# An antibody Fv against a Chloroflexota ester cyclase

The target is an ester cyclase from a Chloroflexota bacterium: MADSKQMARQSIDSFNRGALDEWAKTVADDAELVTPMAGTIKGREAIKGYFQQMRQTFPDAHIDVHDVIAEGNTVVVEYTFTGTHKGPMRTATGDTIPPTNKTLSGPALDIGVMDDKGQLKSLHQYFDTARGLQQLGLMPAPAVTSRA

The starting Fv is: VH: QVQLLESGGKLVKPGGSLRLSCAASGFTFSNYDMIWIRQAPGKGLEWISYIFRDNGNKIYADSLMGRFTISRDNAKNSLYLQMNSLRTEDTAVYYCARDGGQSSEKDDQPGALDHWGQGTLVTVSS VL: DIVMTQSPLSLPVTPGEPASISCRSSQSLVFFFGNSLLEWYLQKPGQSPQLLIYLVSKRASGVPDRFSGSGSGTDFTLKISRVEAEDAGVYYCMQSFLVPDTFGGGTKVEIK

This is the structural model for those sequences.
């Protein structure tokens, strides 16, 4: 079995370079992505499309890795995602949200499971969507203590 | 009734410039994103540029970046396409269209290119 | 850019017969929660295009129920259950999944 930590870092490097065709080759044909923004996305081509849309919405999207933890074929990556909302943001109903030109930055955690060829078979993402939307000015802050 | 009317298409020489206009009526123009699409004679449809309702955000097809500029004047209910450095392959009927997606709560129109103008012909020939 | 491939290029149809038009994308158009961002347009002779179908299967306002759309992922179909003379024209599929939005090459439906 290939070194899961090294394969995760190489996959993230290809994403950070905007090389999404190269990144997609590290993904199994029948892979599954579970992400807070879109729910479950199945298949290499659909998952590539999700990240292509992310790259269009945030052309400068970047992942800063803080830690990589592995046990067998399971890899956990702790990171910060950053991006500036300069592209269209498409919604599930077909509507388009105009670019806000605001910066999104937040911590996230990916849990990836590799197959025996070192391809990503499963990817579960964990991050706070509400704070991200607030950073973009698309959602008001919670009124826990009187902020509107 | 929603109406879009393009104008400004004419014969120009290669290397020339031309500004197209699209006059909008029958809806609140400032609430809608707008698109230019073209169709070369005997050919299919080509999406070329998108402008958001906020008049500050614009998207272009990569092949046209740097030569064409989309703009809008919400006070005049007008959409514009400035075309520079024209080439013979730019010969086409140019359509303006409305993106109805953002307006689904305002009318029953779908979230796609729900209204198109009649088109205006641009011919680039020496 | 996403390439949209339509077939057939030309479709002669006898009035009252069904018609079927295929559209294939060069990559998946599957969007959030299983939706696909695919639309169909009709350009009648001498007219500008008009919207028929959006989100694969939803009919635009005023479109007769003889028109139906189906498919997902990369393979999409427009069906006309009983073709009428007014249905003649060129049919285009379009994806709005990635910028730039792209159209298929068109299918010319002719009434025999």
């Amino acid at each position: 079995m290939a070194d899961s930590k090294q394969m995760a870092r190489q996959s993230i490097d290809s994403f950070n370079r905007g090389a999404l065709d190269e990144w997609a080759k590290t993904v199994a044909d029948d892979a599954e992505l579970v992400t807070p923004m879109a729910g479950t996305i199945k298949g290499r081509e659909a998952i590539k499309g999700y990240f292509q849309q992310m790259r269009q919405t945030f052309p400068d999207a970047h992942i800063d890795v803080h830690d990589v933890i592995a046990e067998g074929n399971t890899v956990v990556v702790e990171y910060t995602f950053t991006g500036t909302h300069k592209g269209p943001m498409r919604t599930a109903t077909g509507d388009t949200i105009p670019p806000t030109n605001k910066t999104l930055s937040g911590p996230a955690l990916d849990i990836g499971v590799m197959d025996d060829k070192g391809q990503l078979k499963s990817l579960h993402q964990y991050f706070d969507t509400a704070r991200g939307l607030q950073q973009l000015g698309l959602m008001p802050a919670p009124a826990v203590t009187s902020r509107a | 009734q929603v109406q879009l009317l393009e104008s400004g298409g004419k014969l120009v020489k290669p290397g020339g410039s031309l500004r197209l206009s699209c006059a909008a009526s029958g809806f609140t123009f400032s609430n809608y994103d707008m698109i230019w699409i073209r169709q070369a004679p005997g050919k299919g449809l080509e999406w070329i540029s998108y402008i958001f309702r906020d008049n500050g955000n614009k998207i272009y097809a990569d092949s046209l970046m740097g030569r064409f500029t989309i703009s809008r004047d919400n006070a005049k209910n007008s959409l514009y396409l400035q075309m520079n450095s024209l080439r013979t392959e730019d010969t086409a009927v140019y359509y303006c269209a409305r993106d109805g997606g953002q307006s689904s709560e305002k009318d029953d129109q779908p979230g796609a290119l729900d209204h198109w103008g009649q088109g205006t012909l641009v011919t680039v020939s020496s | 850019d996403i390439v949209m491939t339509q077939s057939p290029l030309s479709l002669p149809v006898t009035p009252g017969e069904p018609a079927s038009i295929s559209c294939r994308s060069s990559q998946s158009l599957v969007f959030f929660f299983g939706n696909s961002l695919l639309e169909w347009y009709l350009q009648k002779p001498g007219q500008s295009p008009q919207l028929l179908i959006y989100l694969v299967s939803k009919r635009a306002s005023g479109v007769p129920d003889r028109f139906s759309g189906s498919g997902s992922g990369t393979d999409f179909t427009l069906k006309i259950s009983r073709v009428e003379a007014e249905d003649a024209g060129v049919y285009y599929c379009m994806q709005s999944f990635l910028v730039p939005d792209t159209f298929g090459g068109g299918t010319k439906v002719e009434i025999k």

Binder residues carry H: or L: for the heavy or light chain and are numbered sequentially along each; target residues have no prefix. The site combines a helical face, from Glu45 to Gln56, with a strand around Ala38 and a stretch of strands and loops from Pro88 to Pro99. CDR-L1 and CDR-L3 cover the helix and reach across to Arg90, while CDR-H2 rests against Pro88, Thr96, Pro98 and Pro99. The structures and all effects on binding are a prediction model's estimates, presumably sensible but never measured.

## CDR-L1 and CDR-L3, between the helix and Arg90

The first mutant is L:p.Phe32Arg, replacing a CDR-L1 ring that lies against Ala38, Tyr50 and Ala92. Predicted binding is improved, and this becomes the parent sequence, the best so far and the base for the next mutant. The arginine keeps Ala38 and hydrogen-bonds to the Met37 backbone; elsewhere, H:Arg53 meets Pro98 and L:Leu37 meets Arg90. These gains may outweigh the lost aromatic packing.

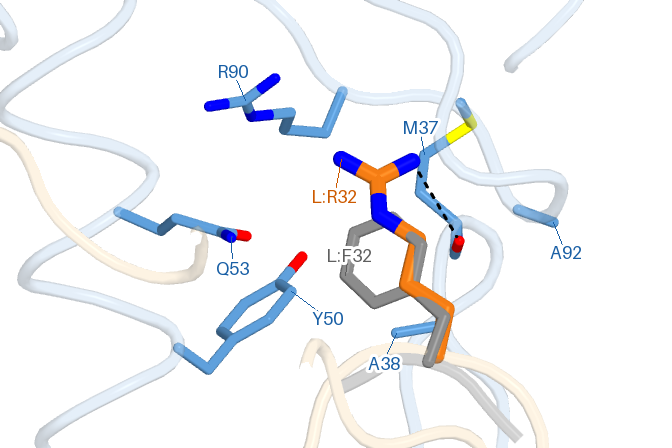
L:p.Phe32Arg, with the old side chain in gray, the new one in orange, and target residues including Met37, Ala38 and Tyr50 in blue. Throughout, dashed lines are the polar contacts of just the one model drawn; the text follows the consensus of the predictions, so the two can differ.

Next, L:p.Ser28Arg, L:p.Phe31Asp, L:p.Ser96Asn and L:p.Leu98Ile come together. In CDR-L1, L:Ser28 touches Glu45 and Ala46, and L:Phe31 sits among Gln53, Arg90, Thr91 and Ala92. In CDR-L3, the L:Ser96 backbone bonds to Arg90, and L:Leu98 lies along Gln52, Gln53 and Gln56. The calculation strongly disfavors the mutant and cannot place it reliably. Putting a carboxylate where a ring was packed is a plausible cause, though the replacements cannot be separated.

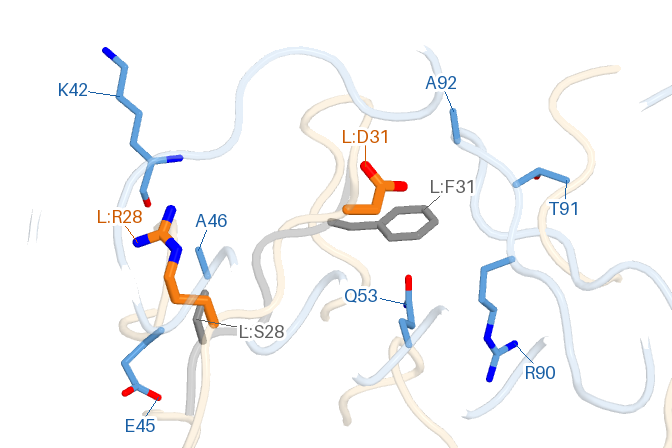
L:p.Phe31Asp and L:p.Ser28Arg laid onto the earlier pose, near Glu45, Ala46, Gln53 and Arg90.

H:p.Gln102Arg with L:p.Ser96Lys changes a CDR-H3 glutamine hydrogen-bonded to Asp95 and the serine whose backbone holds Arg90. Predicted binding is greatly reduced. There is no dependable pose to inspect, so unfavorable positive charge near Arg90, in this sequence context, is only a guess.

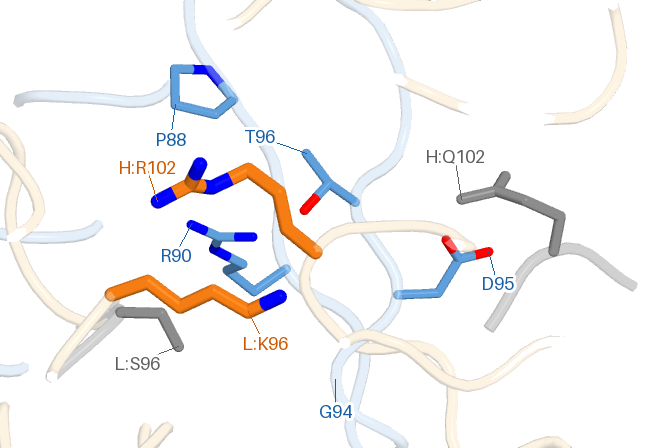
H:p.Gln102Arg and L:p.Ser96Lys laid onto the earlier pose, with Arg90, Gly94 and Asp95.

L:p.Phe31Tyr adds a hydroxyl to the ring between Gln53 and the Arg90–Ala92 segment. The modelled interface deteriorates sharply, and the Fv's position becomes uncertain. The spot probably lacks either room or a hydrogen-bond partner for that oxygen.

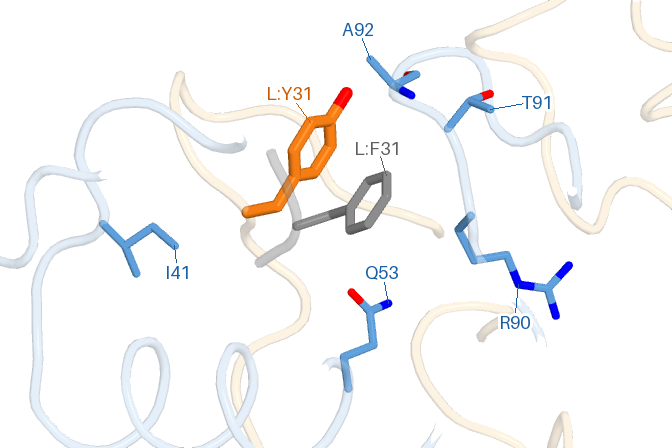
L:p.Phe31Tyr laid onto the earlier pose, among Ile41, Gln53, Arg90, Thr91 and Ala92.

L:p.Val99Ile lengthens a CDR-L3 residue that bonds to Gln56 through its backbone. Predicted binding is reduced, with no trustworthy placement. Isoleucine could make the same backbone bond, so the contacts do not explain the loss.

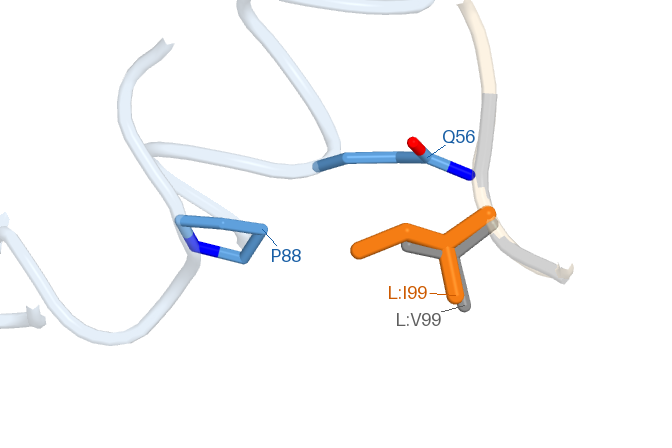
L:p.Val99Ile beside Gln56 and Pro88.

## The proline patch and the neighboring light-chain contacts

H:p.Phe52Thr is paired with L:p.Val99Thr. The CDR-H2 phenylalanine covers Pro88, Thr96, Pro98 and Pro99, and the valine makes the backbone bond to Gln56. This pair is heavily disfavored by the calculation and yields no convincing complex. Aromatic rings stack well on prolines, so losing this one may be costly, but the light-chain threonine could also contribute.

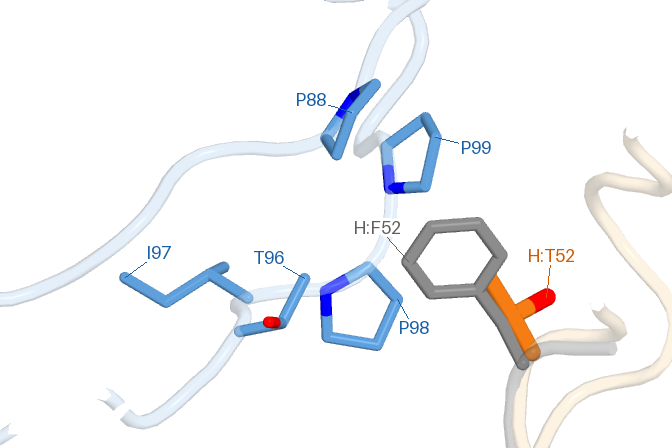
H:p.Phe52Thr laid onto the earlier pose, facing Pro88, Thr96, Pro98 and Pro99.

H:p.Ile59Val shortens a side chain resting on Pro88, while L:p.Ser96Pro replaces the serine bonded to Arg90. The modelled interface improves, and both enter the parent sequence. The valine only grazes Pro88, and the proline keeps the backbone bond. L:Asn35 loses its bond to the Ala92 backbone, and L:Leu37 leaves Arg90. The contacts therefore offer no explanation; perhaps proline steadies CDR-L3.

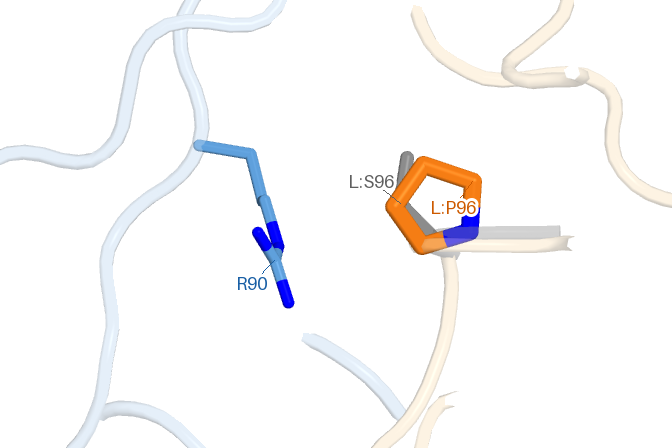
L:p.Ser96Pro next to Arg90.

L:p.Phe31Arg and L:p.Phe33Tyr alter the ring between Gln53 and Arg90 and another spread over Met37, Ala38 and Gly39, whose backbone pairs with that of Ala38. Predicted binding is much reduced, and the model settles on no clear arrangement. Arginine would bring like charge toward Arg90 at a position already sensitive to a hydroxyl, although the effect of L:Tyr33 is unknown.

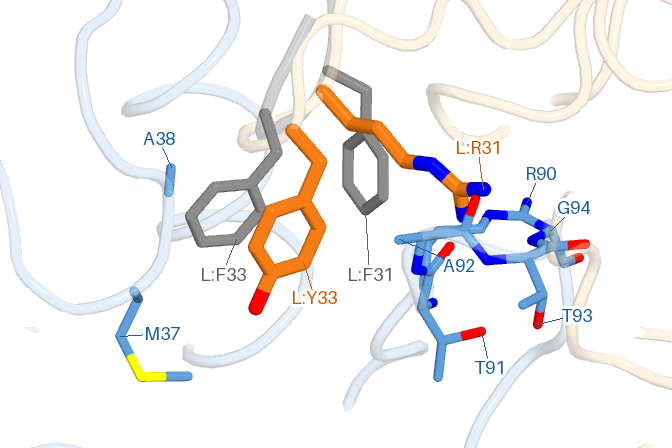
L:p.Phe31Arg and L:p.Phe33Tyr laid onto the earlier pose, with Met37, Ala38, Arg90 and Ala92.

The next mutant combines H:p.Asn57Ser, H:p.Gln102Arg, L:p.Arg32Phe and L:p.Pro96Lys. Beforehand, H:Asn57 touches Pro99, H:Gln102 just reaches Asp95, L:Arg32 engages Met37 and Ala38, and the L:Pro96 backbone bonds to Arg90. The calculation favors the combination, and all four are carried forward.

H:Ser57 stays on Pro99, and H:Arg102 makes a backbone bond to Asp95. The restored L:Phe32 regains Tyr50 and Ala92, L:Val99 settles against Gln56, and L:Phe33 loses Met37. L:Lys96 keeps the backbone bond, lies along Arg90 despite their like charges, and hydrogen-bonds to the Gly94 backbone. No single replacement can take the credit. H:Arg102 and L:Lys96 were strongly disfavored together earlier, so their effect seems to depend on the surrounding sequence, possibly on whether L:32 is also positive.

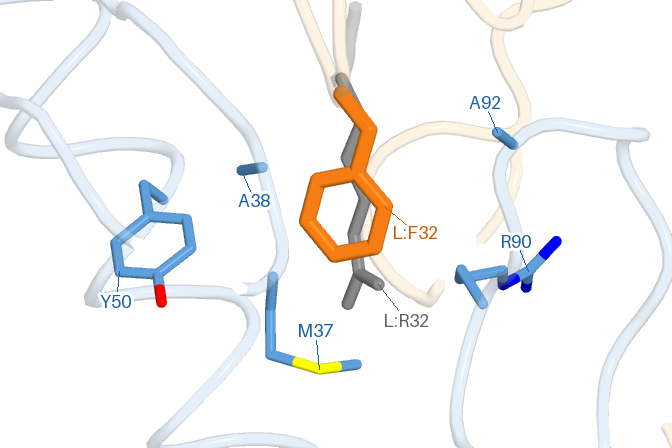
L:p.Arg32Phe with Met37, Ala38, Tyr50 and Ala92.

H:p.Arg53Leu, H:p.Ser57Gln, L:p.Leu55Gln and L:p.Val99Thr change, respectively, a salt-bridge partner of Asp95 and residues touching Pro99, Thr93 and Gln56. The modelled interface deteriorates markedly. H:Gln57 keeps Pro99, L:Gln55 adds a hydrogen bond to the Thr93 backbone, L:Thr99 adds one to Gln56, and H:Tyr50 meets Thr96, but H:Leu53 has no lasting contact. New polar bonds must compete with water, and may not make up for the missing salt bridge.

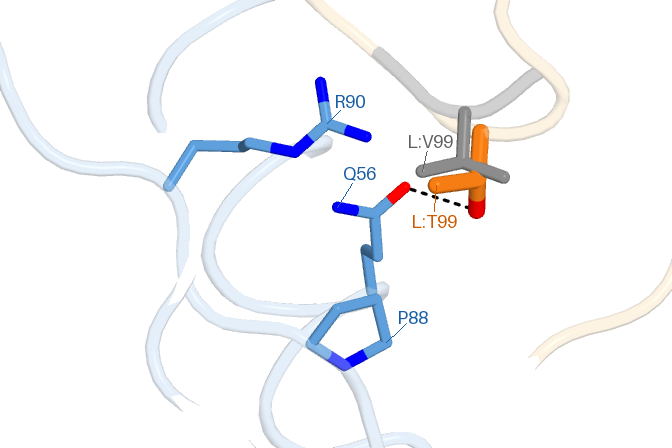
L:p.Val99Thr with Gln56, Pro88 and Arg90.

L:p.Val99Ile is now tried in the current parent sequence, where the valine both bonds to and leans on Gln56. Predicted binding is essentially unchanged, and valine stays. Isoleucine also reaches Pro88 and Arg90, and H:Arg102 forms a salt bridge with Asp95, without evident benefit. The earlier penalty for this replacement apparently depends on context.

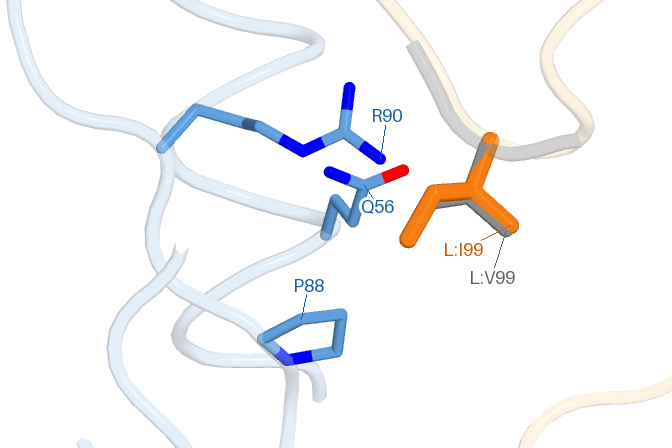
L:p.Val99Ile among Gln56, Pro88 and Arg90.

H:p.Asn55Asp puts a charge on a CDR-H2 residue with no persistent target contact. It is disfavored by the calculation. The aspartate brushes Pro98 and Pro99, which presumably offer a carboxylate nothing in return for any water it sheds.

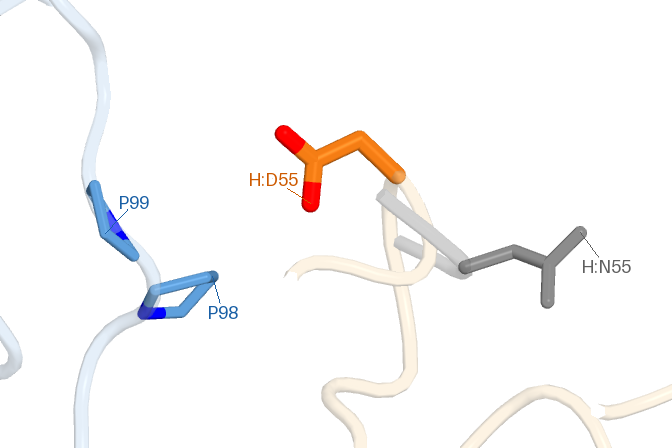
H:p.Asn55Asp near Pro98 and Pro99, with the old binder laid onto the new pose.

## The light chain around Arg90 to Gly94

L:p.Asn35Thr changes a CDR-L1 residue in glancing contact with Ala92. Predicted binding is improved, and the threonine joins the parent sequence. It touches Ala92 just as lightly, while L:Val30 gains contact with Ala46. The benefit may be indirect, through the way the loop sits.

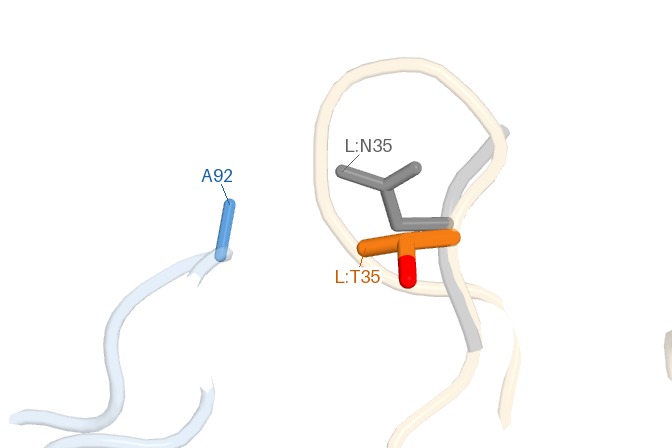
L:p.Asn35Thr beside Ala92.

L:p.Lys96His replaces the lysine that bonds to Arg90 through its backbone and reaches the Gly94 backbone. The modelled interface deteriorates. Histidine keeps the Arg90 bond and removes the like-charge pairing, but the Gly94 bond goes, as does the contact of H:Arg53 with Pro98. In this background, lysine's reach seems worth its electrostatic cost.

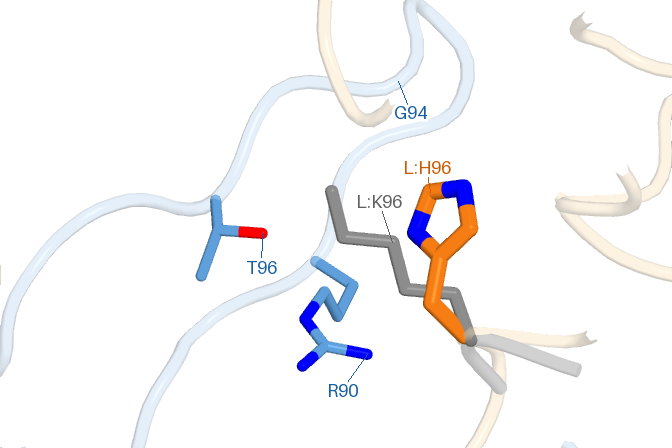
L:p.Lys96His with Arg90, Gly94 and Thr96.

L:p.Phe31Val puts a smaller hydrophobic side chain in place of the ring touching Gln53, Arg90, Thr91 and Ala92. Predicted binding is severely reduced. Valine reaches only Gln53 and Ala92, and L:Ser28, L:Val30 and L:Leu37 come away from Glu45, Ala46 and Arg90. The ring appears to seat the surrounding loop as well as fill its own space.

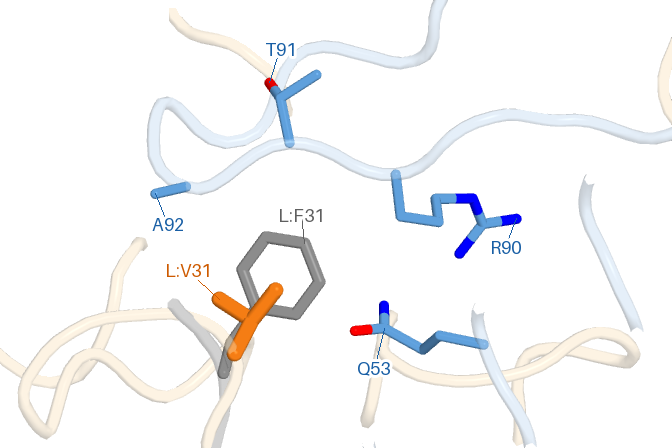
L:p.Phe31Val among Gln53, Arg90, Thr91 and Ala92.

H:p.Asp33Tyr with L:p.Phe31Val removes that same ring along with a CDR-H1 carboxylate lying close to the like-charged Asp95. The calculation disfavors this mutant by a wide margin. H:Tyr33 lies against Thr96 and bonds to its backbone, but L:Val31 retains only Ala92, H:Arg53 loses Pro98, and L:Val30 loses Ala46. Whatever the tyrosine offers, it does not seem to offset the missing phenylalanine.

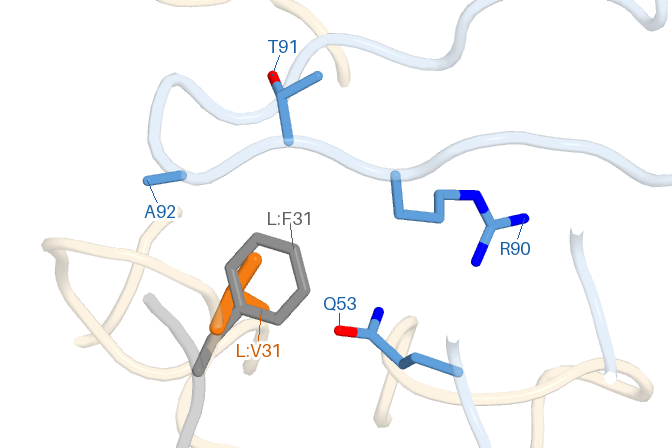
L:p.Phe31Val in the double mutant, with Gln53, Arg90, Thr91 and Ala92.

L:p.Phe32Ile exchanges the ring now resting on Ala38 and Tyr50 for a branched aliphatic side chain. Predicted binding is about the same, so the parent sequence stands. Isoleucine keeps Ala38 and trades Tyr50 for Ala92, suggesting that a ring is optional here.

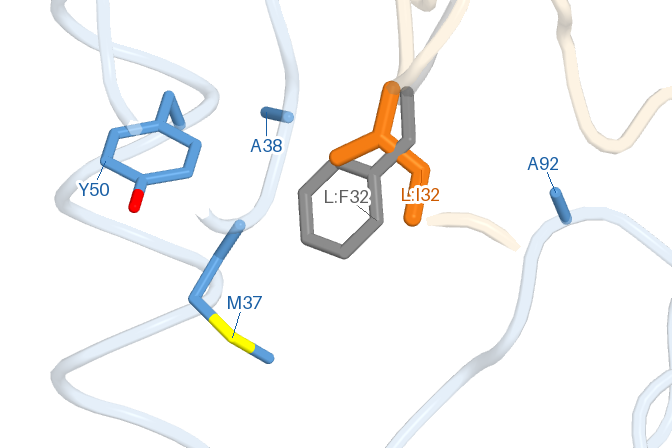
L:p.Phe32Ile with Met37, Ala38, Tyr50 and Ala92.

## The interface as a whole

The best design is the mutant that introduced L:p.Asn35Thr. It also carries H:p.Asn57Ser, H:p.Ile59Val, H:p.Gln102Arg and L:p.Ser96Lys relative to the start, with L:Phe32 restored. Its predicted binding is greatly improved over the starting Fv, and its interface is modelled with confidence.

Its sequence is: VH: QVQLLESGGKLVKPGGSLRLSCAASGFTFSNYDMIWIRQAPGKGLEWISYIFRDNGSKVYADSLMGRFTISRDNAKNSLYLQMNSLRTEDTAVYYCARDGGRSSEKDDQPGALDHWGQGTLVTVSS VL: DIVMTQSPLSLPVTPGEPASISCRSSQSLVFFFGTSLLEWYLQKPGQSPQLLIYLVSKRASGVPDRFSGSGSGTDFTLKISRVEAEDAGVYYCMQKFLVPDTFGGGTKVEIK

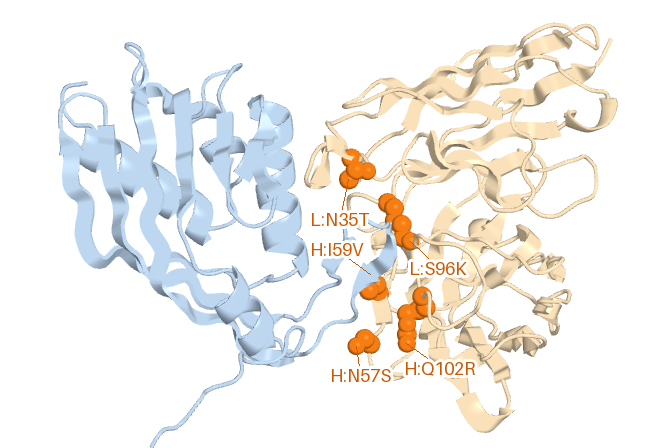
The whole final complex, with the target in pale blue, the binder in pale orange, and side chains that differ from the start as orange spheres.

The predictions most clearly favor phenylalanine at L:31, between the helix and the Arg90–Ala92 segment. Around it, the favored model has hydrophobic L:Phe33 on the Ala38 strand, L:Phe97 and L:Leu98 on the helix, and L:Val99 at Gln56. It also keeps aromatic H:Phe52 on the prolines, and opposite charges facing the target's own: H:Arg53 at Asp95 and L:Asp101 at Arg90. None of those three was varied alone, so their importance is inferred.

There is more freedom at L:32, where phenylalanine, isoleucine and arginine all reach Ala38. At L:96 the backbone holds Arg90, and in the final background the calculation prefers lysine, which reaches Gly94, to histidine. At the rim it favors threonine at L:35 and accepts small residues at H:57 and H:59.

The predictions argue against a smaller or more polar residue at L:31 and against a carboxylate at H:55 beside the prolines. Less directly, they also argue against giving up the H:Phe52 ring or trading the Asp95 salt bridge for extra hydrogen bonds elsewhere.